# Mutations in a minibinder against Darcynin 1

The target was Darcynin 1, from Bacteroidota.

Target sequence: MKKTYTILILYRATDLWLSLTREERADVFEKELAPLLNKFSKTLNVRLFDSEAFHAETSDFIIVETSELNDYYYFIEHLRDTSLFGKPYIVLNDIIMGLENGFKDFEENEA

Starting binder sequence: HEETEEERRIRNKRESLEVELRSLEKQYAYYKENPGKGRGESTEEFLEFMEAVMKLLRAELAALQ

Co-folded model of the target and the binder:
């Protein structure tokens, strides 16, 4: 019954990110990203790919699943203000949004 | 003179906002032309969200000029 949205955030690593040590990268994730993930963990299911060696030539992505679209917007708003996007360590390539199970909801609503 | 850290931060923020806005404009146009009859409730909510966010993104971009 409750609608679930899936958002793909496509990005690539920058030369600044690639120049960091592993300890520096871990520090960025711990201080910048983890608090945001924790803040929204009740309403956003955020999936990250585990990669310590980003390749700047290929896009990576974050998958966000949620029924609360406003919380997704607050998440991306805060994310834009982190050093990930501010230095930048990553560059946004695209955002793709979709509605999960829309066909099933159609059948139920016609009843 | 190389680009300062602050100039780089502003440029990247503008670029990120532009990507997000362009992505939403494209998807909004698609859903406006393809509303889907049995999914009208879901599509309307989605469209309203996209409209609100596009307005916010446009305002933020204008503030960076």
């Amino acid at each position: 019954m409750k609608k679930t949205y899936t958002i793909l955030i496509l990005y690539r690593a920058t030369d600044l990110w690639l120049s960091l040590t592993r300890e520096e990268r871990a520090d960025v994730f711990e201080k910048e990203l983890a608090p945001l993930l924790n803040k929204f963990s009740k309403t956003l299911n955020v999936r990250l790919f585990d990669s310590e060696a980003f390749h700047a030539e290929t896009s990576d992505f974050i998958i966000v699943e949620t029924s609360e679209l406003n919380d997704y917007y607050y998440f991306i708003e805060h994310l834009r203000d982190t050093s990930l996007f501010g230095k930048p360590y990553i560059v946004l390539n695209d955002i793709i949004m979709g509605l999960e199970n829309g066909f099933k909801d159609f059948e139920e609503n016609e009843a | 003179h190389e680009e300062t850290e602050e100039e780089r931060r502003i440029r990247n923020k503008r670029e990120s906002l532009e990507v997000e806005l362009r992505s939403l404009e494209k998807q909004y146009a698609y859903y406006k032309e393809n509303p889907g009859k049995g999914r009208g409730e879901s599509t309307e909510e989605f469209l309203e969200f996209m409209e609100a966010v596009m307005k916010l993104l446009r305002a933020e971009l204008a503030a960076l000029q």

All structures and effects on binding described here were computed, and none was measured experimentally.

## 1. Positions 12 and 23

The first design had tryptophan in place of Asn12 and leucine in place of Ser23, both in helix 1. Asn12 had rested against target Pro88, while Ser23 had hydrogen-bonded to target Asp94 and the Ile95 backbone.

The predicted effect on binding was strongly negative, and the starting design was retained. The variant could not be placed reliably on the target. Tryptophan may have been too bulky, and leucine lacked serine's hydrogen-bonding hydroxyl, but the two effects were not separated.

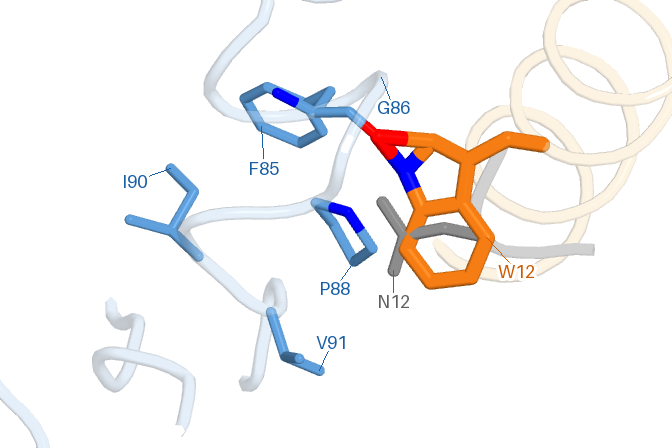
Tryptophan (orange) in place of Asn12 (gray), with target residues including Phe85, Gly86 and Pro88 in blue. The close-ups each come from a single predicted structure, whose polar contacts are dashed; a bond that most other predictions lack is treated as absent in the text.

## 2. Positions 16 and 20

Helix 1 received glutamine in place of Ser16 and proline in place of Glu20. Ser16 had grazed target Phe85 and Leu92. Glu20 had formed a salt bridge with target Arg80 and lain against Leu92 and Ile95.

The mutant was classified computationally as strongly affinity-reducing and was discarded. No dependable binding mode emerged. Proline removed an acidic group and probably distorted the helix, although glutamine may also have contributed.

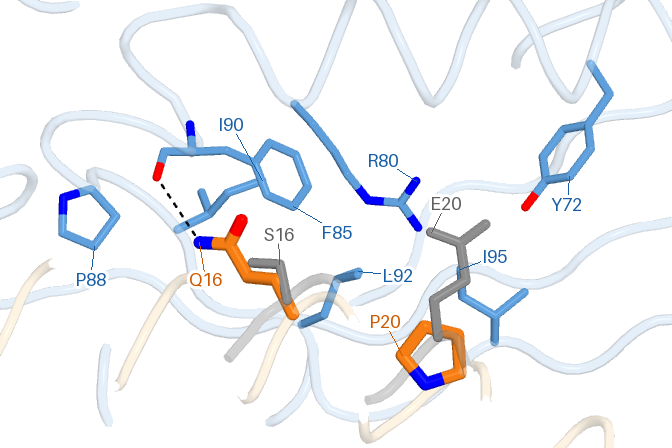
Proline in place of Glu20 and glutamine in place of Ser16, with target Arg80, Phe85, Leu92 and Ile95.

## 3. Positions 20 and 60

This design had lysine in place of Glu20 and, in helix 2, tryptophan in place of Glu60. Both glutamates had formed salt bridges with target Arg80.

By the model's reckoning, it was a far weaker binder than the best design so far, and it was dropped. Its position on the target was uncertain. Removing the acidic partners of target Arg80 while introducing a positive charge plausibly turned attraction into repulsion.

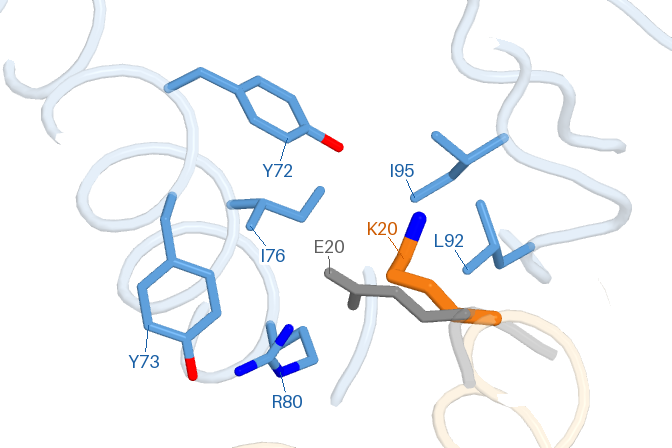
Lysine in place of Glu20, laid onto the earlier design's pose, with target Arg80, Leu92 and Ile95.

## 4. Positions 9 and 53

The mutations were leucine in place of Arg9 in helix 1 and glutamate in place of Val53 in helix 2. Arg9 had touched target Gly86, and Val53 had rested on target Tyr73.

The prediction suggested a less potent binder than the best design so far, and neither mutation was kept. No trustworthy complex was obtained. Placing a carboxylate against an aromatic ring may have been costly, but a role for the lost arginine could not be excluded.

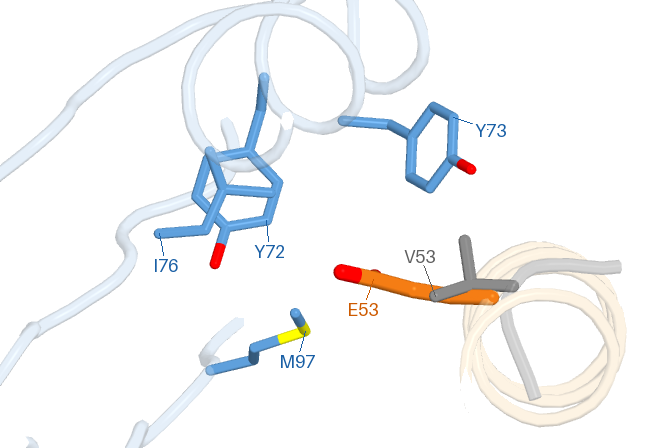
Glutamate in place of Val53, with target Tyr72, Tyr73, Ile76 and Met97.

## 5. Positions 19 and 45

Alanine was introduced in place of both Val19 in helix 1 and Glu45 in helix 2. Val19 had covered Leu92 and Asn93 on a target strand, whereas Glu45 had only brushed target Tyr5.

The variant was expected to bind more weakly than the best design so far and was set aside. Its contacts could not be assigned with confidence. Loss of valine's nonpolar packing was a plausible cause, though neither mutation was tried alone.

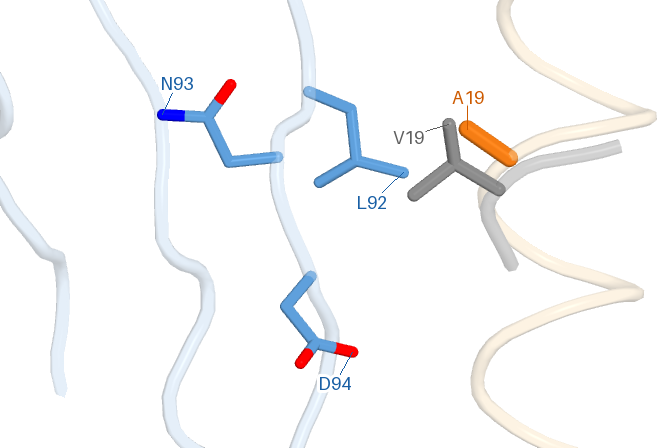
Alanine in place of Val19, with target Leu92, Asn93 and Asp94.

## 6. Positions 24 and 57

This design carried isoleucine in place of Leu24 in helix 1 and valine in place of Leu57 in helix 2. Leu24 had contacted target Met97, and Leu57 had just reached target Arg80.

The computed effect on binding was neutral, so the starting design remained the best so far. Ile24 still met target Met97, Val57 had no consistent partner, and binder Arg9 lost contact with target Gly86. Both exchanges preserved aliphatic character, which probably explained their tolerance.

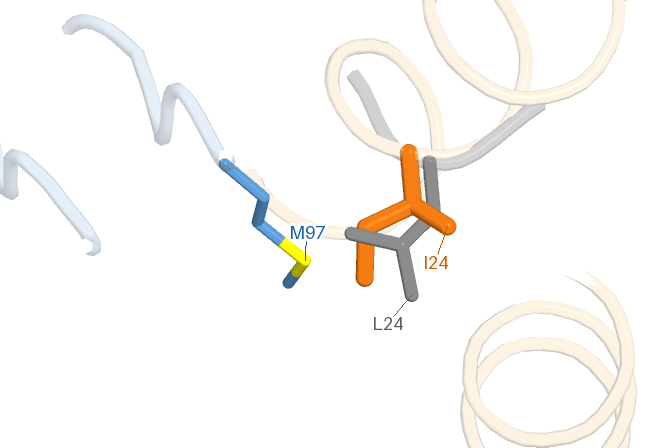
Isoleucine in place of Leu24, with target Met97.

## 7. Positions 12 and 19

Helix 1 received lysine in place of Asn12 and threonine in place of Val19. The asparagine had touched target Pro88, and the valine target Leu92 and Asn93.

The prediction classed the mutant as affinity-reducing, and it was not retained. Its binding geometry was unresolved. Threonine kept valine's shape but, like alanine earlier, offered less nonpolar surface. Lysine, like tryptophan, enlarged position 12. Either change could have been responsible.

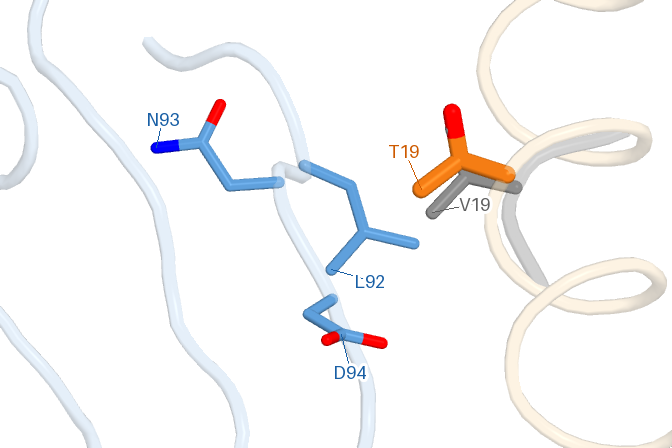
Threonine in place of Val19, with target Leu92, Asn93 and Asp94.

## 8. Positions 45 and 57

Helix 2 received glutamine in place of Glu45 and tyrosine in place of Leu57. The original residues had made marginal contact with target Tyr5 and Arg80, respectively.

As modeled, the variant was about as good a binder as the best design so far and did not replace it. Gln45 still only skimmed target Tyr5. Tyr57 lay against target Tyr73 and hydrogen-bonded to Arg80, and binder Asn12 gained a hydrogen bond to the target Gly86 backbone. The contacts did not explain why these additions brought no predicted gain.

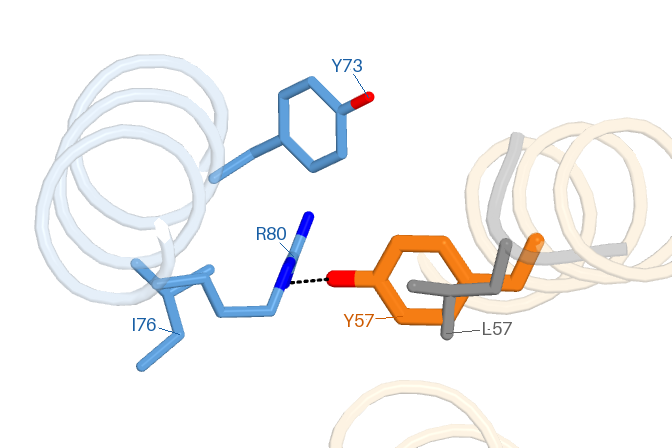
Tyrosine in place of Leu57, with target Tyr73, Ile76 and Arg80.

## 9. Position 27

The only mutation was glutamate in place of Gln27, a helix 1 residue that had hydrogen-bonded to the backbone of target Ile95 and Met97.

The change was predicted to leave the binder about equally potent, and it was not adopted. Glu27 lost those hydrogen bonds and rested against target Ile96. Unlike an amide, a carboxylate cannot donate a hydrogen bond, which may have broken the pairing; the packing perhaps compensated.

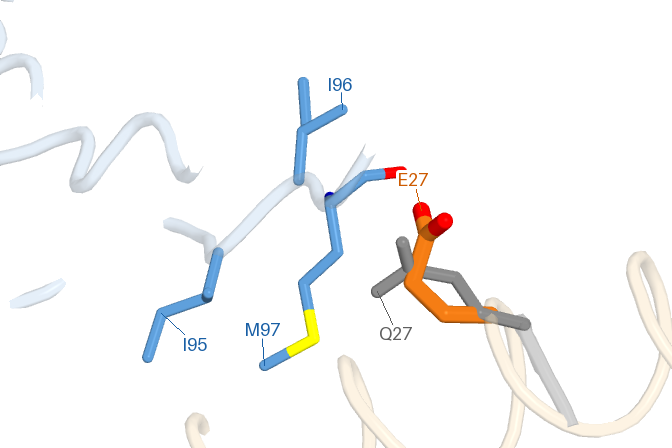
Glutamate in place of Gln27, with target Ile95, Ile96 and Met97.

## 10. Position 20

This design had aspartate in place of Glu20, which had paired with target Arg80 and touched Leu92 and Ile95.

The variant was expected to bind more tightly and became the best design so far. Asp20 kept the salt bridge and the contact with target Ile95, but not that with Leu92. Binder Ser16 now lay against target Arg80 and hydrogen-bonded to it, and binder Asn12 bonded to the target Gly86 backbone, while binder Glu60 lost its salt bridge.

Unlike proline and lysine, aspartate preserved the negative charge. Being one methylene shorter than glutamate, it may have let helix 1 settle more closely around the target arginine.

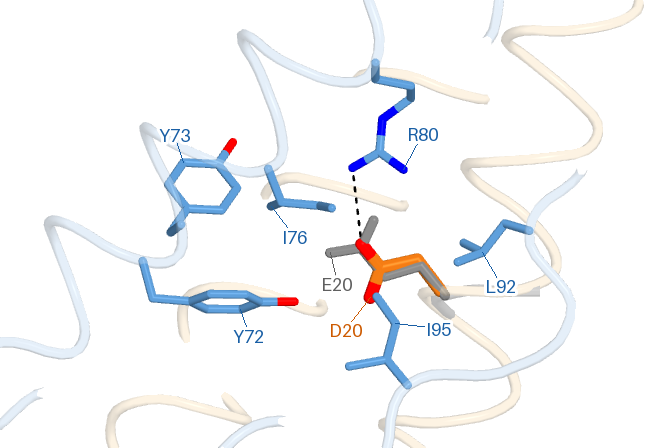
Aspartate in place of Glu20, with target Arg80, Leu92 and Ile95.

## 11. Positions 26 and 46

The Asp20 design received arginine in place of Lys26 in helix 1 and leucine in place of Phe46 in helix 2. Lys26 had lacked a stable target contact, while Phe46 had sat against target Tyr5, Leu69, Met97 and Gly98.

The predicted effect on binding was positive, and both mutations were carried forward. Arg26 formed a salt bridge with target Asp94, and Leu46 retained only target Tyr5 in this model. Binder Glu45 gained packing and a hydrogen bond with that tyrosine, and binder Met50 reached target Met97. The gain could have come from arginine's longer reach, from the smaller leucine letting its neighbors approach, or from both.

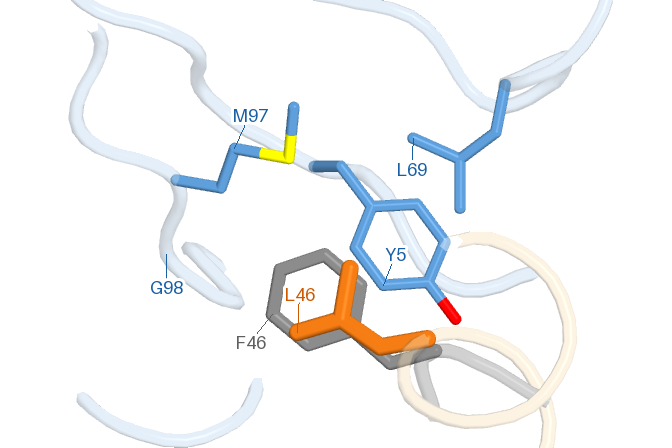
Leucine in place of Phe46, with target Tyr5, Leu69, Met97 and Gly98.

## 12. Positions 12 and 42

Alanine was introduced in place of both Asn12 and, in helix 2, Ser42. Asn12 had rested on target Pro88. Ser42 had touched target Lys3 and hydrogen-bonded through its own backbone to target Tyr5.

The mutant was classified computationally as affinity-enhancing and became the best design so far. Both alanines preserved those contacts, and Ala42 added packing against target Tyr5 and Leu99. A methyl group plausibly suited these nonpolar surfaces, and alanine's high helix propensity may have helped at either site. Their separate contributions were unknown.

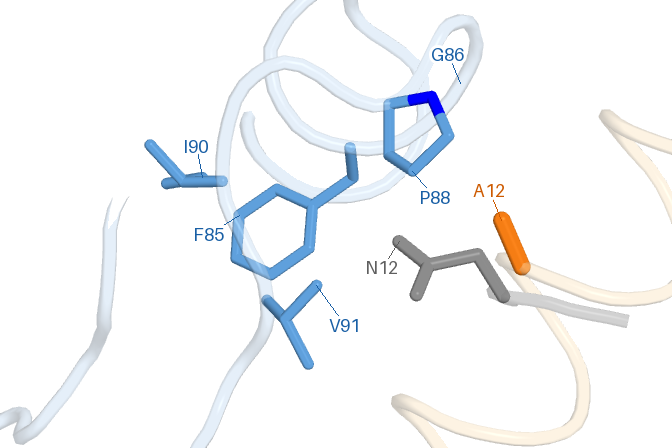
Alanine in place of Asn12, with target Phe85, Gly86 and Pro88.

## 13. Position 37

This design had arginine in place of Lys37, a residue in the binder's connecting loop with no persistent target contact.

The model rated it about as good a binder as the best design so far, which was retained. Arg37 also found no partner, so exchanging one positive side chain for another probably mattered little here.

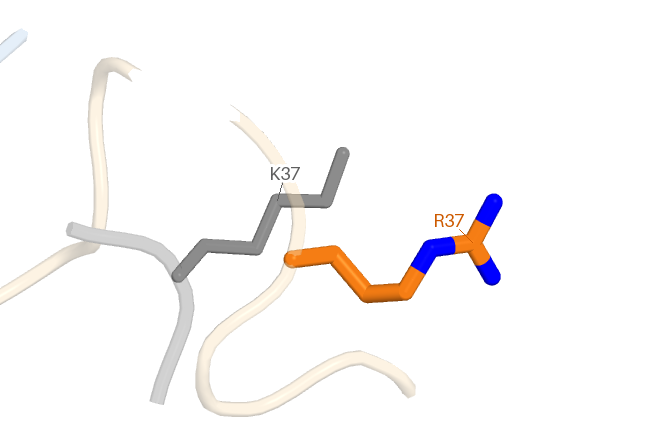
Arginine in place of Lys37, with the old binder laid onto the new pose and no target residue close enough to draw.

## 14. Positions 37 and 52

Arginine in place of Lys37 was next combined with glutamate in place of Ala52 in helix 2. Neither original residue had engaged the target consistently.

The pair was predicted to leave binding potency about level with the best design so far and was not kept. Neither new side chain made a lasting contact, suggesting that the added negative charge lay outside the interface.

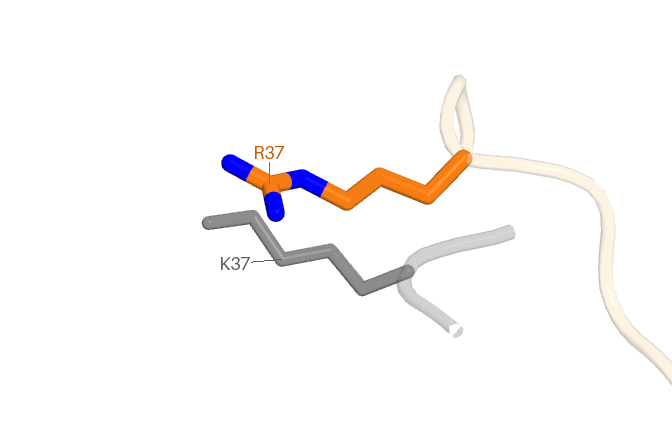
Arginine in place of Lys37, with the old binder overlaid on the new pose and no target residue within drawing range.

## 15. Positions 39 and 51

The mutations were phenylalanine in place of Arg39 in the loop and alanine in place of Glu51 in helix 2. Arg39 had lightly touched target Lys3, Leu99 and Gly102, while Glu51 had no regular target partner.

The variant was expected to bind about as tightly as the best design so far and was set aside. Neither new residue held a target contact, and binder Arg8 lost its hydrogen bond to the target Lys87 backbone. The aromatic ring apparently found no surface to cover.

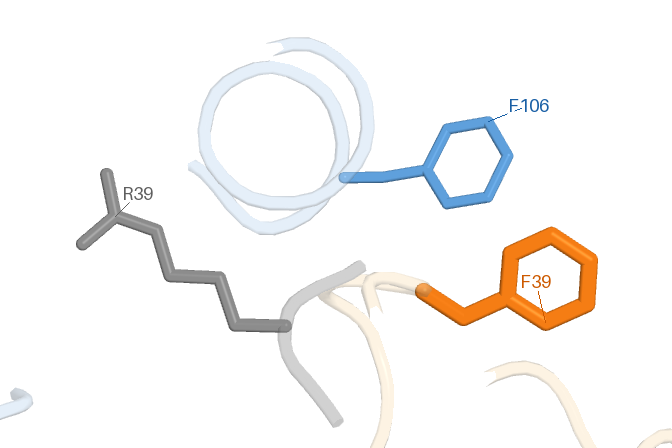
Phenylalanine in place of Arg39, with target Phe106 and the old binder laid onto the new pose.

## 16. Position 32

Helix 1 received glutamate in place of Lys32, which had made no sustained contact with the target.

The modeled effect on binding was neutral, and the best design so far stood. Glu32 likewise stayed clear of the target, probably explaining why the charge reversal was tolerated. Binder Tyr31 lost its hydrogen bond to the target Met97 backbone without evident cost.

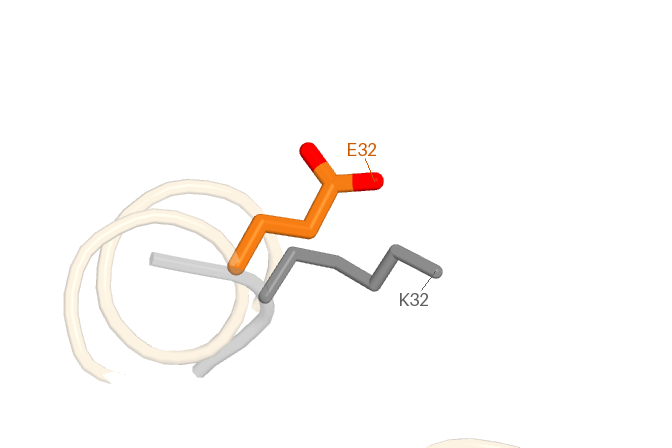
Glutamate in place of Lys32, with no target residue near enough to show.

## 17. Positions 13 and 40

This design had arginine in place of Lys13 in helix 1 and serine in place of Gly40 at the start of helix 2. Lys13 had formed a salt bridge with target Asp81, and Gly40 had lacked a stable target contact.

The prediction classed the mutant as affinity-neutral, and it was not adopted. Arg13 kept the salt bridge but also lay against the similarly charged target Arg80. Ser40 hydrogen-bonded to target Asp105, binder Glu45 gained a salt bridge with target Lys3, and binder Tyr31 lost its bond to the target Met97 backbone. Repulsion between the arginines may have offset the new polar contacts.

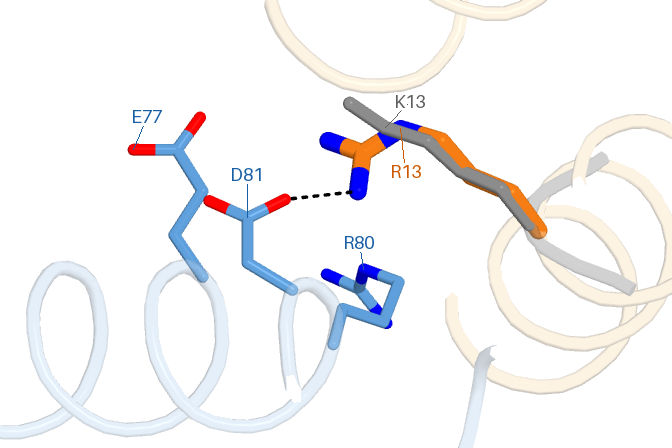
Arginine in place of Lys13, with target Glu77, Arg80 and Asp81.

## The best design and what the predictions favored

Design 12 was the best overall and was predicted to bind far better than the start, with a confidently modeled interface. It carried aspartate in place of Glu20, arginine in place of Lys26, leucine in place of Phe46, and alanine in place of both Asn12 and Ser42.

Final binder sequence: HEETEEERRIRAKRESLEVDLRSLERQYAYYKENPGKGRGEATEELLEFMEAVMKLLRAELAALQ

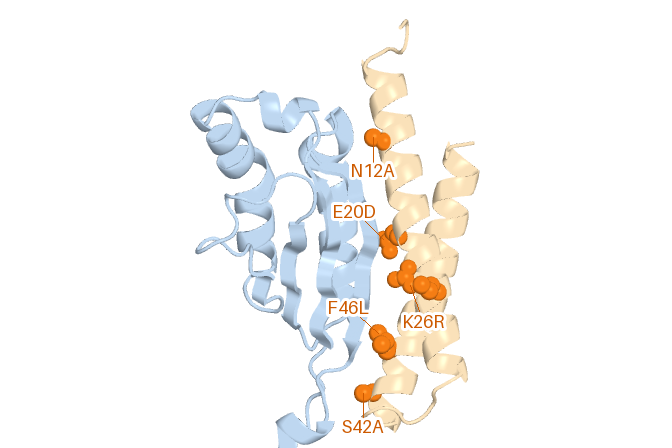
The final complex, with the target in pale blue, the binder in pale orange and side chains that differ from the start as orange spheres.

Along helix 1, the predictions favored complementary charges: a short acid at binder position 20 for target Arg80, supported by binder Ser16, and basic residues at 13 and 26 for target Asp81 and Asp94. Of the retained mutations, only Asp20 was shown to help on its own. Binder Ala12 offered a small side chain to target Pro88, while nonpolar Val19 and Leu24 covered target Leu92 and Met97. Binder Ser23, Gln27 and Tyr31 hydrogen-bonded to the target strand's backbone, although the bonds from the latter two appeared dispensable.

Along helix 2, the favored surface was mostly nonpolar. Binder Ala42 fitted against target Lys3, Tyr5 and Leu99, and in the final model binder Leu46 reached target Tyr5, Leu69 and Met97. Binder Phe49, Met50, Val53 and Leu56 together covered target Leu69, Tyr72, Tyr73 and Met97.

The predictions argued against proline or a positive charge at binder position 20, large residues at 12, reduced nonpolar surface at 19, leucine at 23 and an acid at 53, although each warning rested on paired mutations. Changes away from the interface, at 32, 37, 51 and 52, brought no predicted benefit.